The target was a DUF222 domain-containing protein from the Bacteroidota/Chlorobiota group. Its site combined the end of a helix with neighbouring loops and the C-terminal tail.

Target sequence: MNSLATAVARAETELSDAAAAMSIGNMGRARVSARRGVGAFLQTVAAALPTDPGPHAMANLRWVQLHPELPDEIRAAAARLLGGPRNIARGEQASDNPINDARMVIEYFQQTLPDCSTQC

Starting minibinder, 77 residues: SPGLSPEELVAEFERKIEEARRAAERMAREGASAAEKLALKRQINGLLLSVRRKLSKGDSKELMRQLHEIFKAVNAQ

This is the structural model for those sequences.
């Protein structure tokens, strides 16, 4: 069974790629890699989630964005990471700090969900 | 316009937590399928999200501790 530590480690690989993209000014690639970070986390902990977050990063972010039991701030971070033209047309902004937005989502779940280690 | 008071929300969550505890205890005594255990675990985690969303940190802490305890008991079966 996967643990929160495993989920965080998988996410951090993608967030490292996001940081590399940001260091060279490639915000599009940074946002893609940050989305993958949230996806890697949520897919790893999917069995612990109250409903199925879907099979890939964009579905996972939409699940977060639309989930009424998550705080507005966490849903807004997911919306910024999704960042498509429809979101911009509704007055939402693409993420200027996609690594921070991804960490907001990941840390909220990390702090809320039970820690599953040996017997979890 | 009044919603539920913090005390009323805590009482509501305490009822739901006790229901989940009884379900987990029944599963331990009588056995349960993997699907039944998964459904209860997902229900517990839905309550965790709701408790954290609707209550202050001070009011939610003990309730979340109890939900984590029940989750671990189901998961260990």
């Amino acid at each position: 069974m996967n643990s929160l530590a495993t989920a965080v480690a998988r996410a951090e690989t993608e967030l490292s790629d996001a940081a590399a993209a940001m260091s060279i000014g490639n915000m599009g690639r940074a946002r893609v890699s940050a989305r993958r970070g949230v996806g890697a986390f949520l897919q790893t902990v999917a069995a612990a989630l109250p409903t199925d977050p879907g099979p890939h990063a964009m579905a996972n972010l939409r699940w977060v964005q639309l989930h009424p039991e998550l705080p507005d701030e966490i849903r807004a971070a997911a919306a910024r990471l999704l960042g498509g033209p429809r979101n911009i047309a509704r007055g939402e902004q693409a993420s200027d700090n996609p690594i921070n937005d991804a960490r907001m989502v990941i840390e909220y779940f990390q702090q809320t969900l039970p820690d599953c280690s040996t017997q979890c | 316009s009044p919603g539920l008071s913090p005390e009323e929300l805590v009482a509501e969550f305490e009822r739901k937590i006790e229901e989940a505890r009884r379900a987990a205890e029944r599963m331990a005594r009588e056995g349960a399928s993997a699907a039944e255990k998964l459904a209860l675990k997902r229900q517990i985690n839905g309550l965790l999200l709701s408790v954290r969303r609707k209550l202050s940190k001070g009011d939610s802490k003990e309730l979340m501790r109890q939900l984590h305890e029940i989750f671990k008991a189901v998961n260990a079966q």

Binder helix 2 initially lay across the target loops around Pro50 and Glu69 and reached the helix bearing Tyr108, while helix 3 met the target from Thr112 to Cys116. All complexes were modelled, so both the structures and the binding outcomes were predictions rather than measurements. Each step made one replacement in the template, the best design up to that point.

## Step 1: R53K

R53K ranked about the same as the template and was not kept. In binder helix 2, Arg53 had rested against target Glu69, Leu70 and Pro71. Lysine still met Glu69 and hydrogen-bonded to the backbone of Pro68 and Leu70, but lay near target Arg75, where repulsion may have cancelled the gain.

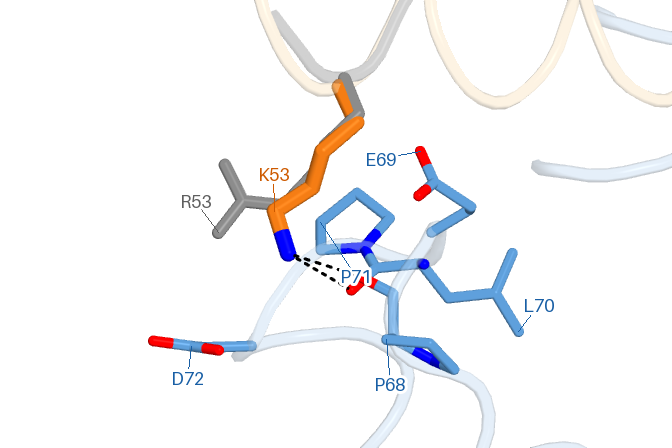
R53K beside target Pro68 to Asp72, with the old side chain gray, the new one orange and target residues blue. Here and below, any dashes link polar atoms that lie close in one sampled model; a bond that most other predictions lack is treated as absent in the text.

## Step 2: L38N

L38N ranked far worse. Binder Leu38, in helix 2, had leaned on target Ala47, and the asparagine variant could not be placed reliably. A shorter, polar side chain was probably a poor partner for the alanine's methyl group.

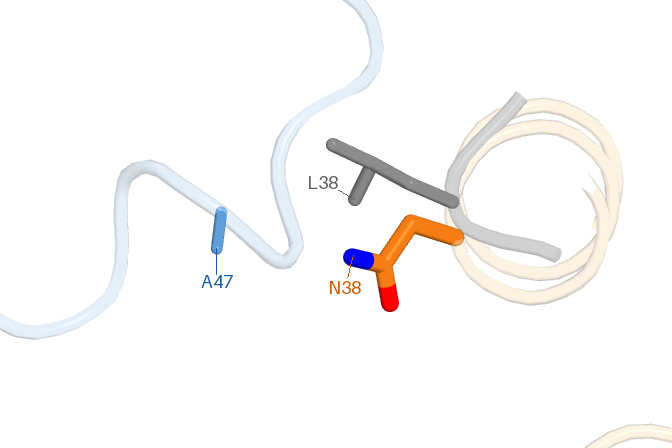
L38N with target Ala47.

## Step 3: L48E

The predicted effect of L48E was strongly negative. Leu48 of binder helix 2 had sat against target Pro114, whereas glutamate left the binding arrangement uncertain. A proline ring offers nothing to compensate a carboxylate for lost water, which may explain the cost.

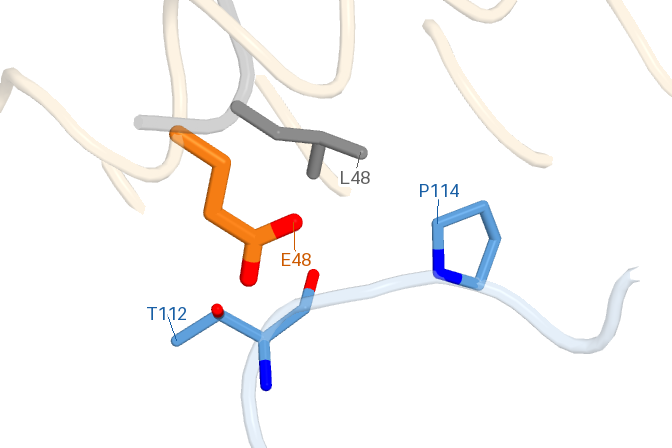
L48E near target Thr112 and Pro114.

## Step 4: G46F

With G46F, the modelled interaction became much weaker. Gly46 in binder helix 2 had only grazed target Pro50. Phenylalanine reached both Pro50 and Glu69, and binder Arg42 gained a hydrogen bond to the target's Leu49 backbone. These added contacts did not explain the loss, though the ring may have crowded a close approach between helix and loop.

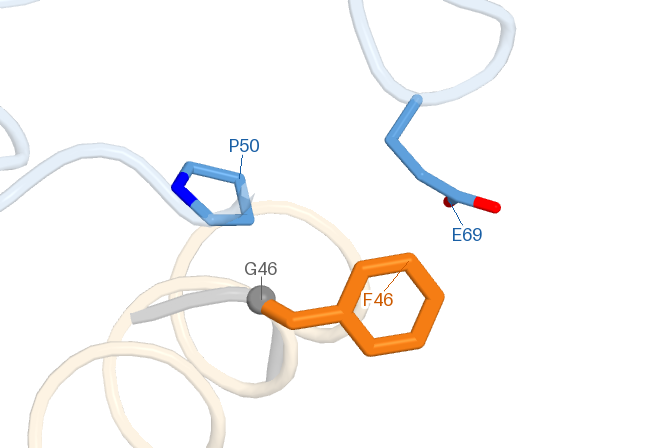
G46F alongside target Pro50 and Glu69.

## Step 5: R42H

R42H was computed to be highly unfavorable. Binder Arg42, in helix 2, had merely brushed target Ala47, Leu49 and Pro50, yet histidine gave no dependable model of the complex. Arginine's reach or charge may have mattered more than those light contacts suggested.

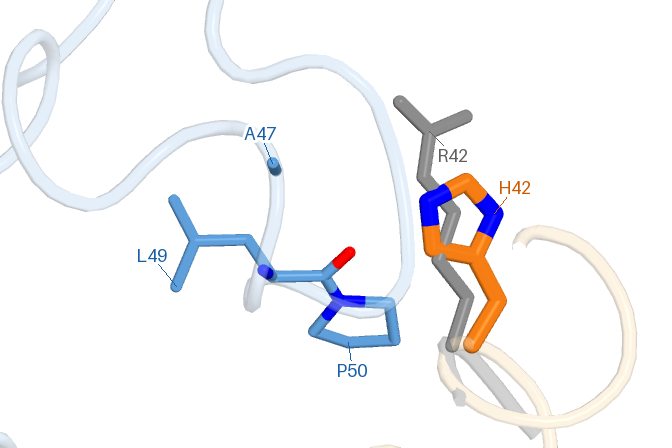
R42H laid onto the template's pose, with target Ala47, Leu49 and Pro50.

## Step 6: R52Y

R52Y ranked far below the template. From binder helix 2, Arg52 had lain against target Tyr108 and Thr112 while hydrogen-bonding to Gln111, Thr112 and the Tyr108 backbone. The tyrosine variant had no trustworthy placement, plausibly because a rigid phenol could not reproduce the spread of donors on a guanidinium group.

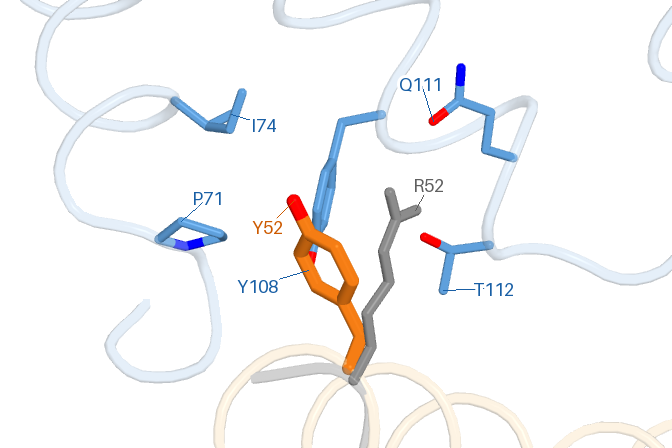
R52Y laid onto the template's pose, with target residues including Tyr108, Gln111 and Thr112.

## Step 7: R52H

R52H had a negative predicted effect. Histidine preserved the binder's packing against target Tyr108 and Thr112 but lost the arginine's hydrogen bonds. Elsewhere, binder Arg42 bonded to the backbone of target Ala46 and Leu49, and binder Leu49 met target Leu70. These gains did not compensate, suggesting that packing alone was insufficient at position 52.

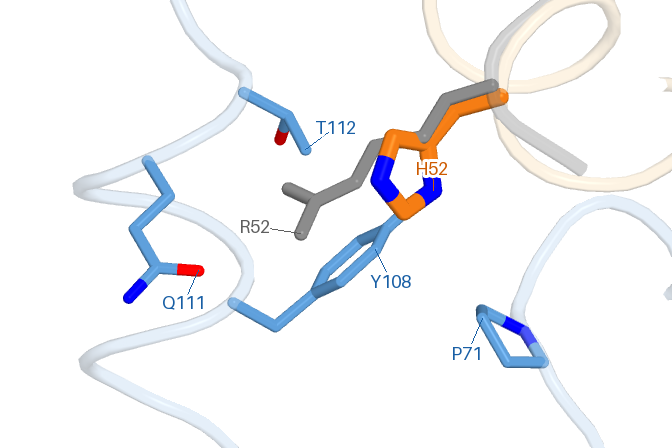
R52H among target Pro71, Tyr108, Gln111 and Thr112.

## Step 8: L48A

L48A greatly weakened the modelled interaction. Alanine gave up the leucine's contact with target Pro114 and only skimmed Thr112. Binder Leu49 picked up target Phe109 and Thr112, but binder Arg52 lost its hydrogen bond to the Tyr108 backbone. Position 48 apparently needed bulk as well as nonpolar character.

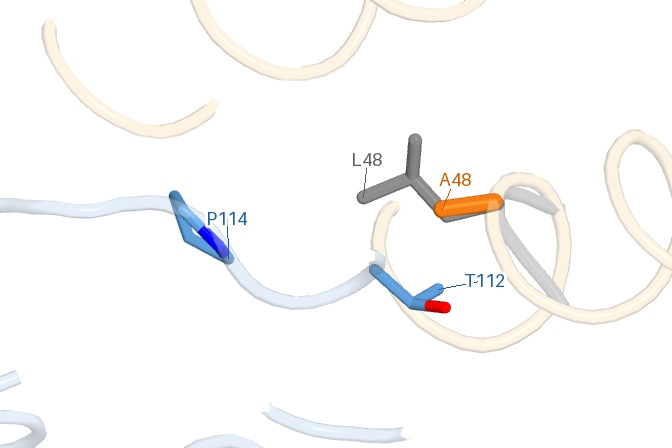
L48A with target Thr112 and Pro114.

## Step 9: N45F

N45F was computed to be very unfavorable. Asn45 in binder helix 2 had nestled among target Ala48, Leu113 and Pro114, with a hydrogen bond to the Ala48 backbone. With phenylalanine, no convincing arrangement emerged. The ring could not supply that bond and may have been too large for the space.

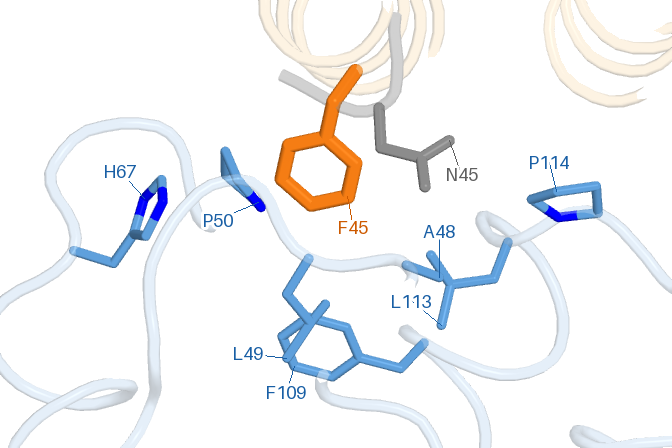
N45F amid target residues including Ala48, Pro50, Leu113 and Pro114.

## Step 10: S50N

S50N ranked worse. Ser50 of binder helix 2 had hydrogen-bonded to target Glu69, which asparagine scarcely contacted. Binder Leu49 gained packing against target Phe109, but the short hydroxyl seemed better placed than an amide to engage the carboxylate.

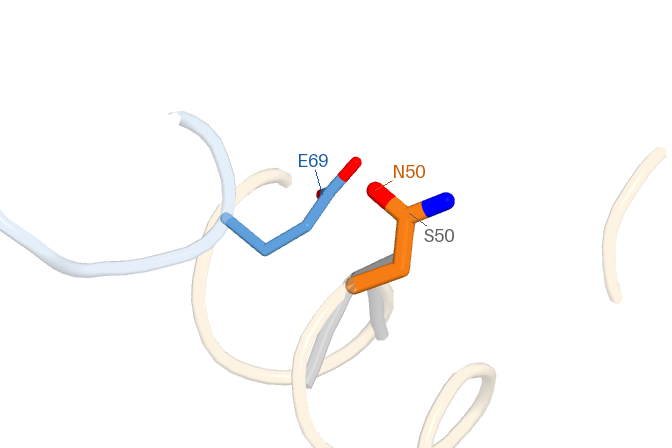
S50N next to target Glu69.

## Step 11: R42I

For R42I, the predicted effect was sharply negative. Binder Arg42 had lightly contacted target Ala47, Leu49 and Pro50, and with isoleucine the binder's position became doubtful. A short, branched hydrocarbon has no donor for a loop's backbone carbonyls, which was one possible reason.

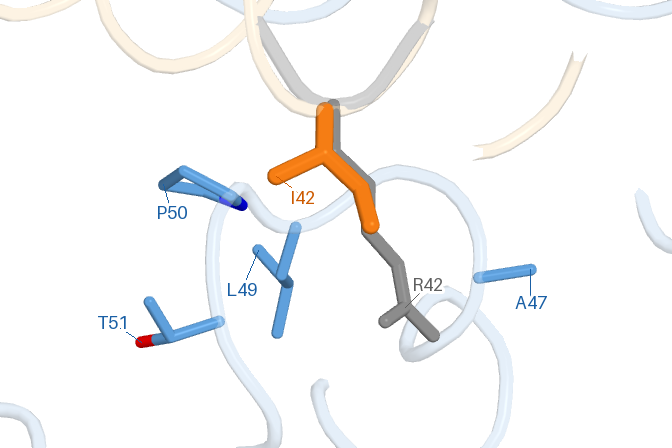
R42I laid onto the template's pose, near target Ala47, Leu49, Pro50 and Thr51.

## Step 12: R42Y

R42Y also ranked far worse. Tyrosine in place of the binder's arginine, beside the target's Pro50 loop, yielded no reliable complex. Together with histidine and isoleucine, it suggested that neither a ring nor hydrophobic bulk could stand in for a long, flexible cation.

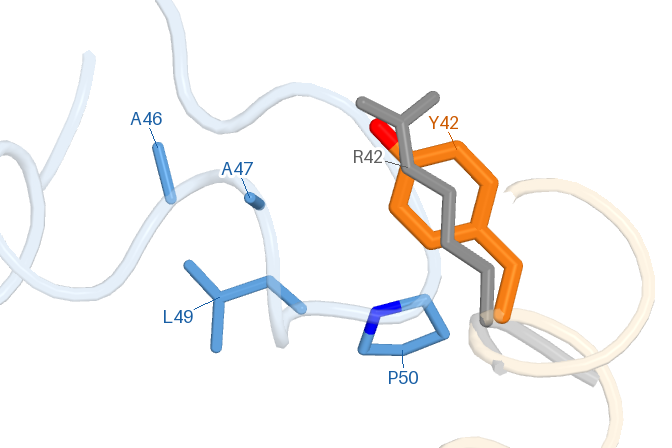
R42Y laid onto the template's pose, beside target Ala46, Ala47, Leu49 and Pro50.

## Step 13: N45Y

The modelled interaction was much weaker with N45Y. Where binder Asn45 had bonded to the target's Ala48 backbone, tyrosine left the placement unresolved. Its hydroxyl offered no rescue, consistent with an aromatic ring being too bulky between target Ala48 and Pro114.

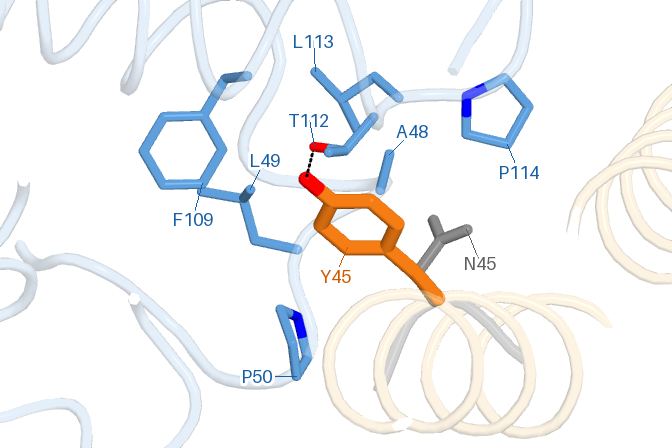
N45Y among target residues including Ala48, Phe109, Leu113 and Pro114.

## Step 14: G46I

G46I was computed to be strongly unfavorable. Isoleucine pressed against target Pro50, which the binder's glycine had hardly reached. As with phenylalanine, more contact accompanied a poorer result, so I would infer that this part of the helix had little room for a large side chain.

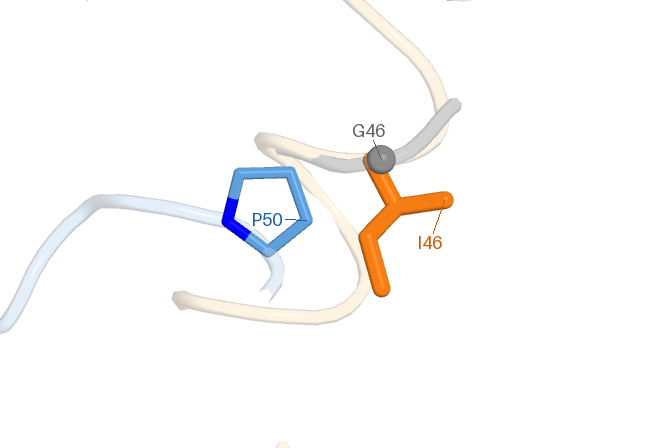
G46I beside target Pro50.

## Step 15: F71W

F71W ranked much worse. In binder helix 3, tryptophan lay against target Pro114 and Cys116, just as Phe71 had. Binder Arg42 and Arg53 even gained hydrogen bonds to the backbone of target Leu49 and Leu70, respectively. The contacts did not account for the result, although the larger indole may have fitted less comfortably.

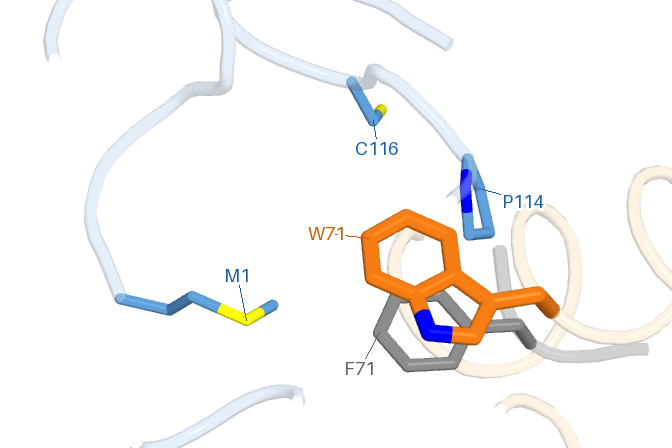
F71W with target Met1, Pro114 and Cys116.

## Step 16: L48R

L48R had a large negative predicted effect. Exchanging the binder leucine that met target Pro114 for arginine left no credible binding arrangement. Both charges and a truncation had now fared badly, pointing to a need for a substantial hydrophobic partner for the proline.

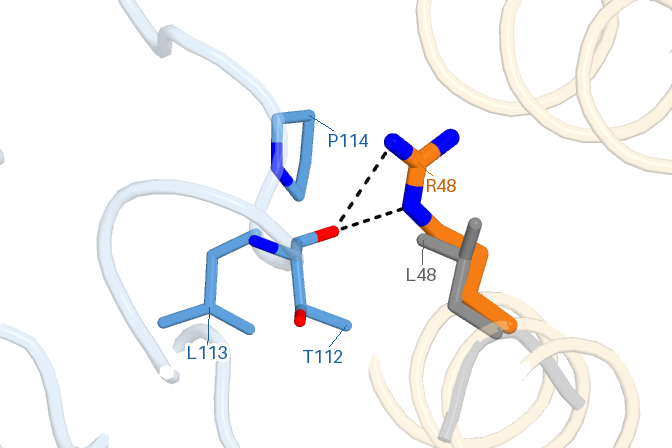
L48R near target Thr112, Leu113 and Pro114.

## Step 17: K72H

K72H ranked better, and this variant became the template. Lys72 in binder helix 3 had made only glancing contact with target Asp115, whereas histidine settled against it. Binder Leu49 also gained contact with target Phe109. The compact imidazole may have offered the tail a better-defined surface than the flexible lysine had.

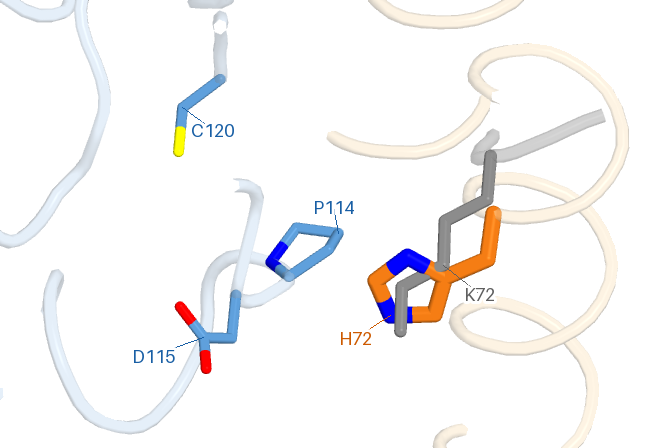
K72H alongside target Pro114, Asp115 and Cys120.

## Step 18: N45A

N45A strengthened the modelled interaction and was carried forward with K72H. In the template, binder Asn45 had hydrogen-bonded to the target's Ala48 backbone and touched Leu113. Alanine instead tucked against target Leu49 and Pro50.

Binder Arg42 exchanged a hydrogen bond to the backbone of target Ala47 for bonds to that of Ala46 and Leu49, and binder Leu38 gained contact with Ala47. Meanwhile, binder Leu49 and Phe71 lost contact with target Phe109 and Cys120, respectively. The smaller residue probably let the helix seat better against the loop, implying that the aromatic replacements had suffered more from size than from a missing hydrogen bond.

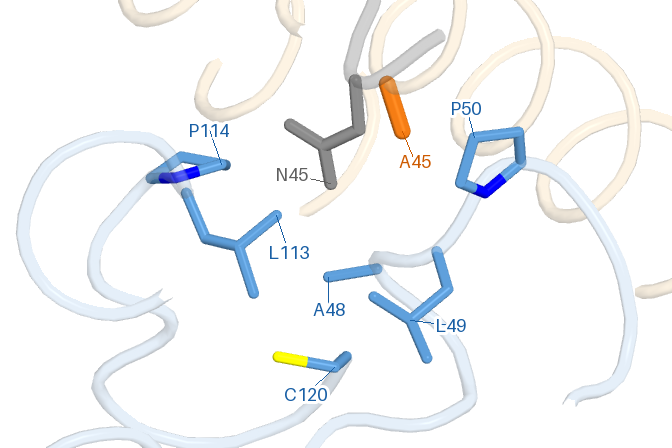
N45A amid target residues including Ala48, Leu49, Pro50 and Leu113.

## Step 19: K41E

K41E was computed to be highly unfavorable and was discarded. Lys41 of binder helix 2 had only fringed target Ala47 and Cys120, and glutamate made no lasting contact. The binder shifted, losing Leu38's packing against target Ala47 and Arg42's hydrogen bonds to the Ala46 and Leu49 backbone. Charge reversal may have disturbed the neighbouring arginine, though the contacts did not establish the cause.

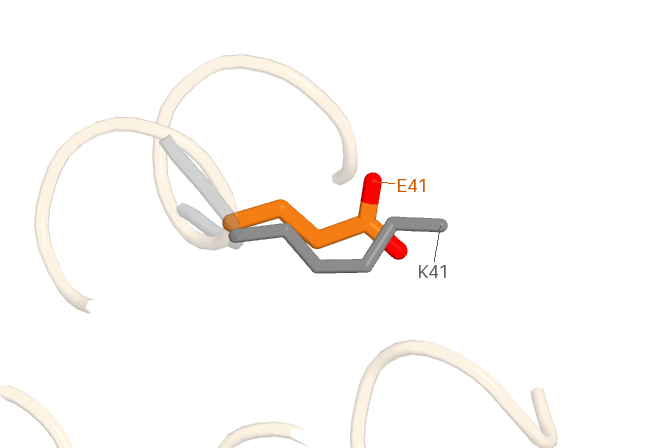
K41E with the old binder laid onto the new pose and no target residue close enough to draw.

## What this target wants from a binder

The best design was N45A/K72H, which ranked far better than the start and had a confidently predicted interface.

Final sequence: SPGLSPEELVAEFERKIEEARRAAERMAREGASAAEKLALKRQIAGLLLSVRRKLSKGDSKELMRQLHEIFHAVNAQ

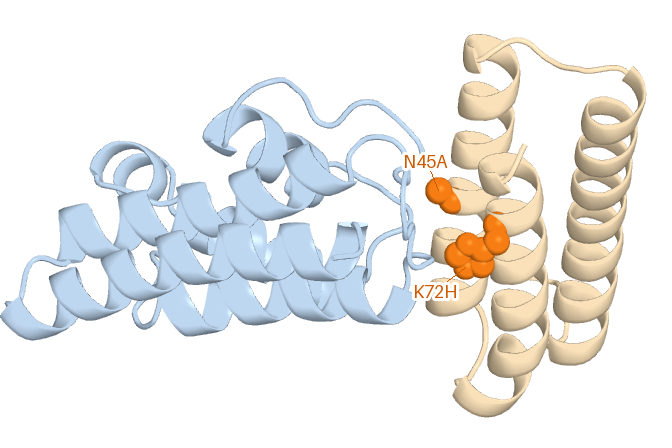
The final complex, with the target pale blue, the binder pale orange and the N45A/K72H side chains as orange spheres.

On binder helix 2, the predictions favored small residues facing target Pro50, namely Ala45 and Gly46, and leucines at 38 and 48 against target Ala47 and Pro114. Around these they favored well-placed donors: Arg42 for the backbone of target Ala46 and Leu49, Ser50 for Glu69, and Arg52 for Tyr108, Gln111 and Thr112. Position 53 accepted either arginine or lysine.

On helix 3, they favored Phe71 against target Ala48, Pro114 and Cys116, and His72, which in the final model lay against Pro114 and Asp115 and bonded to the latter's backbone. Binder Leu49, Met64, His68 and Asn75 also contacted the target but were never varied.

The models argued against bulky residues at binder positions 45 and 46, charge or truncation at 48, asparagine at 38 or 50, glutamate at 41, tryptophan at 71, and every tested replacement of Arg42 or Arg52.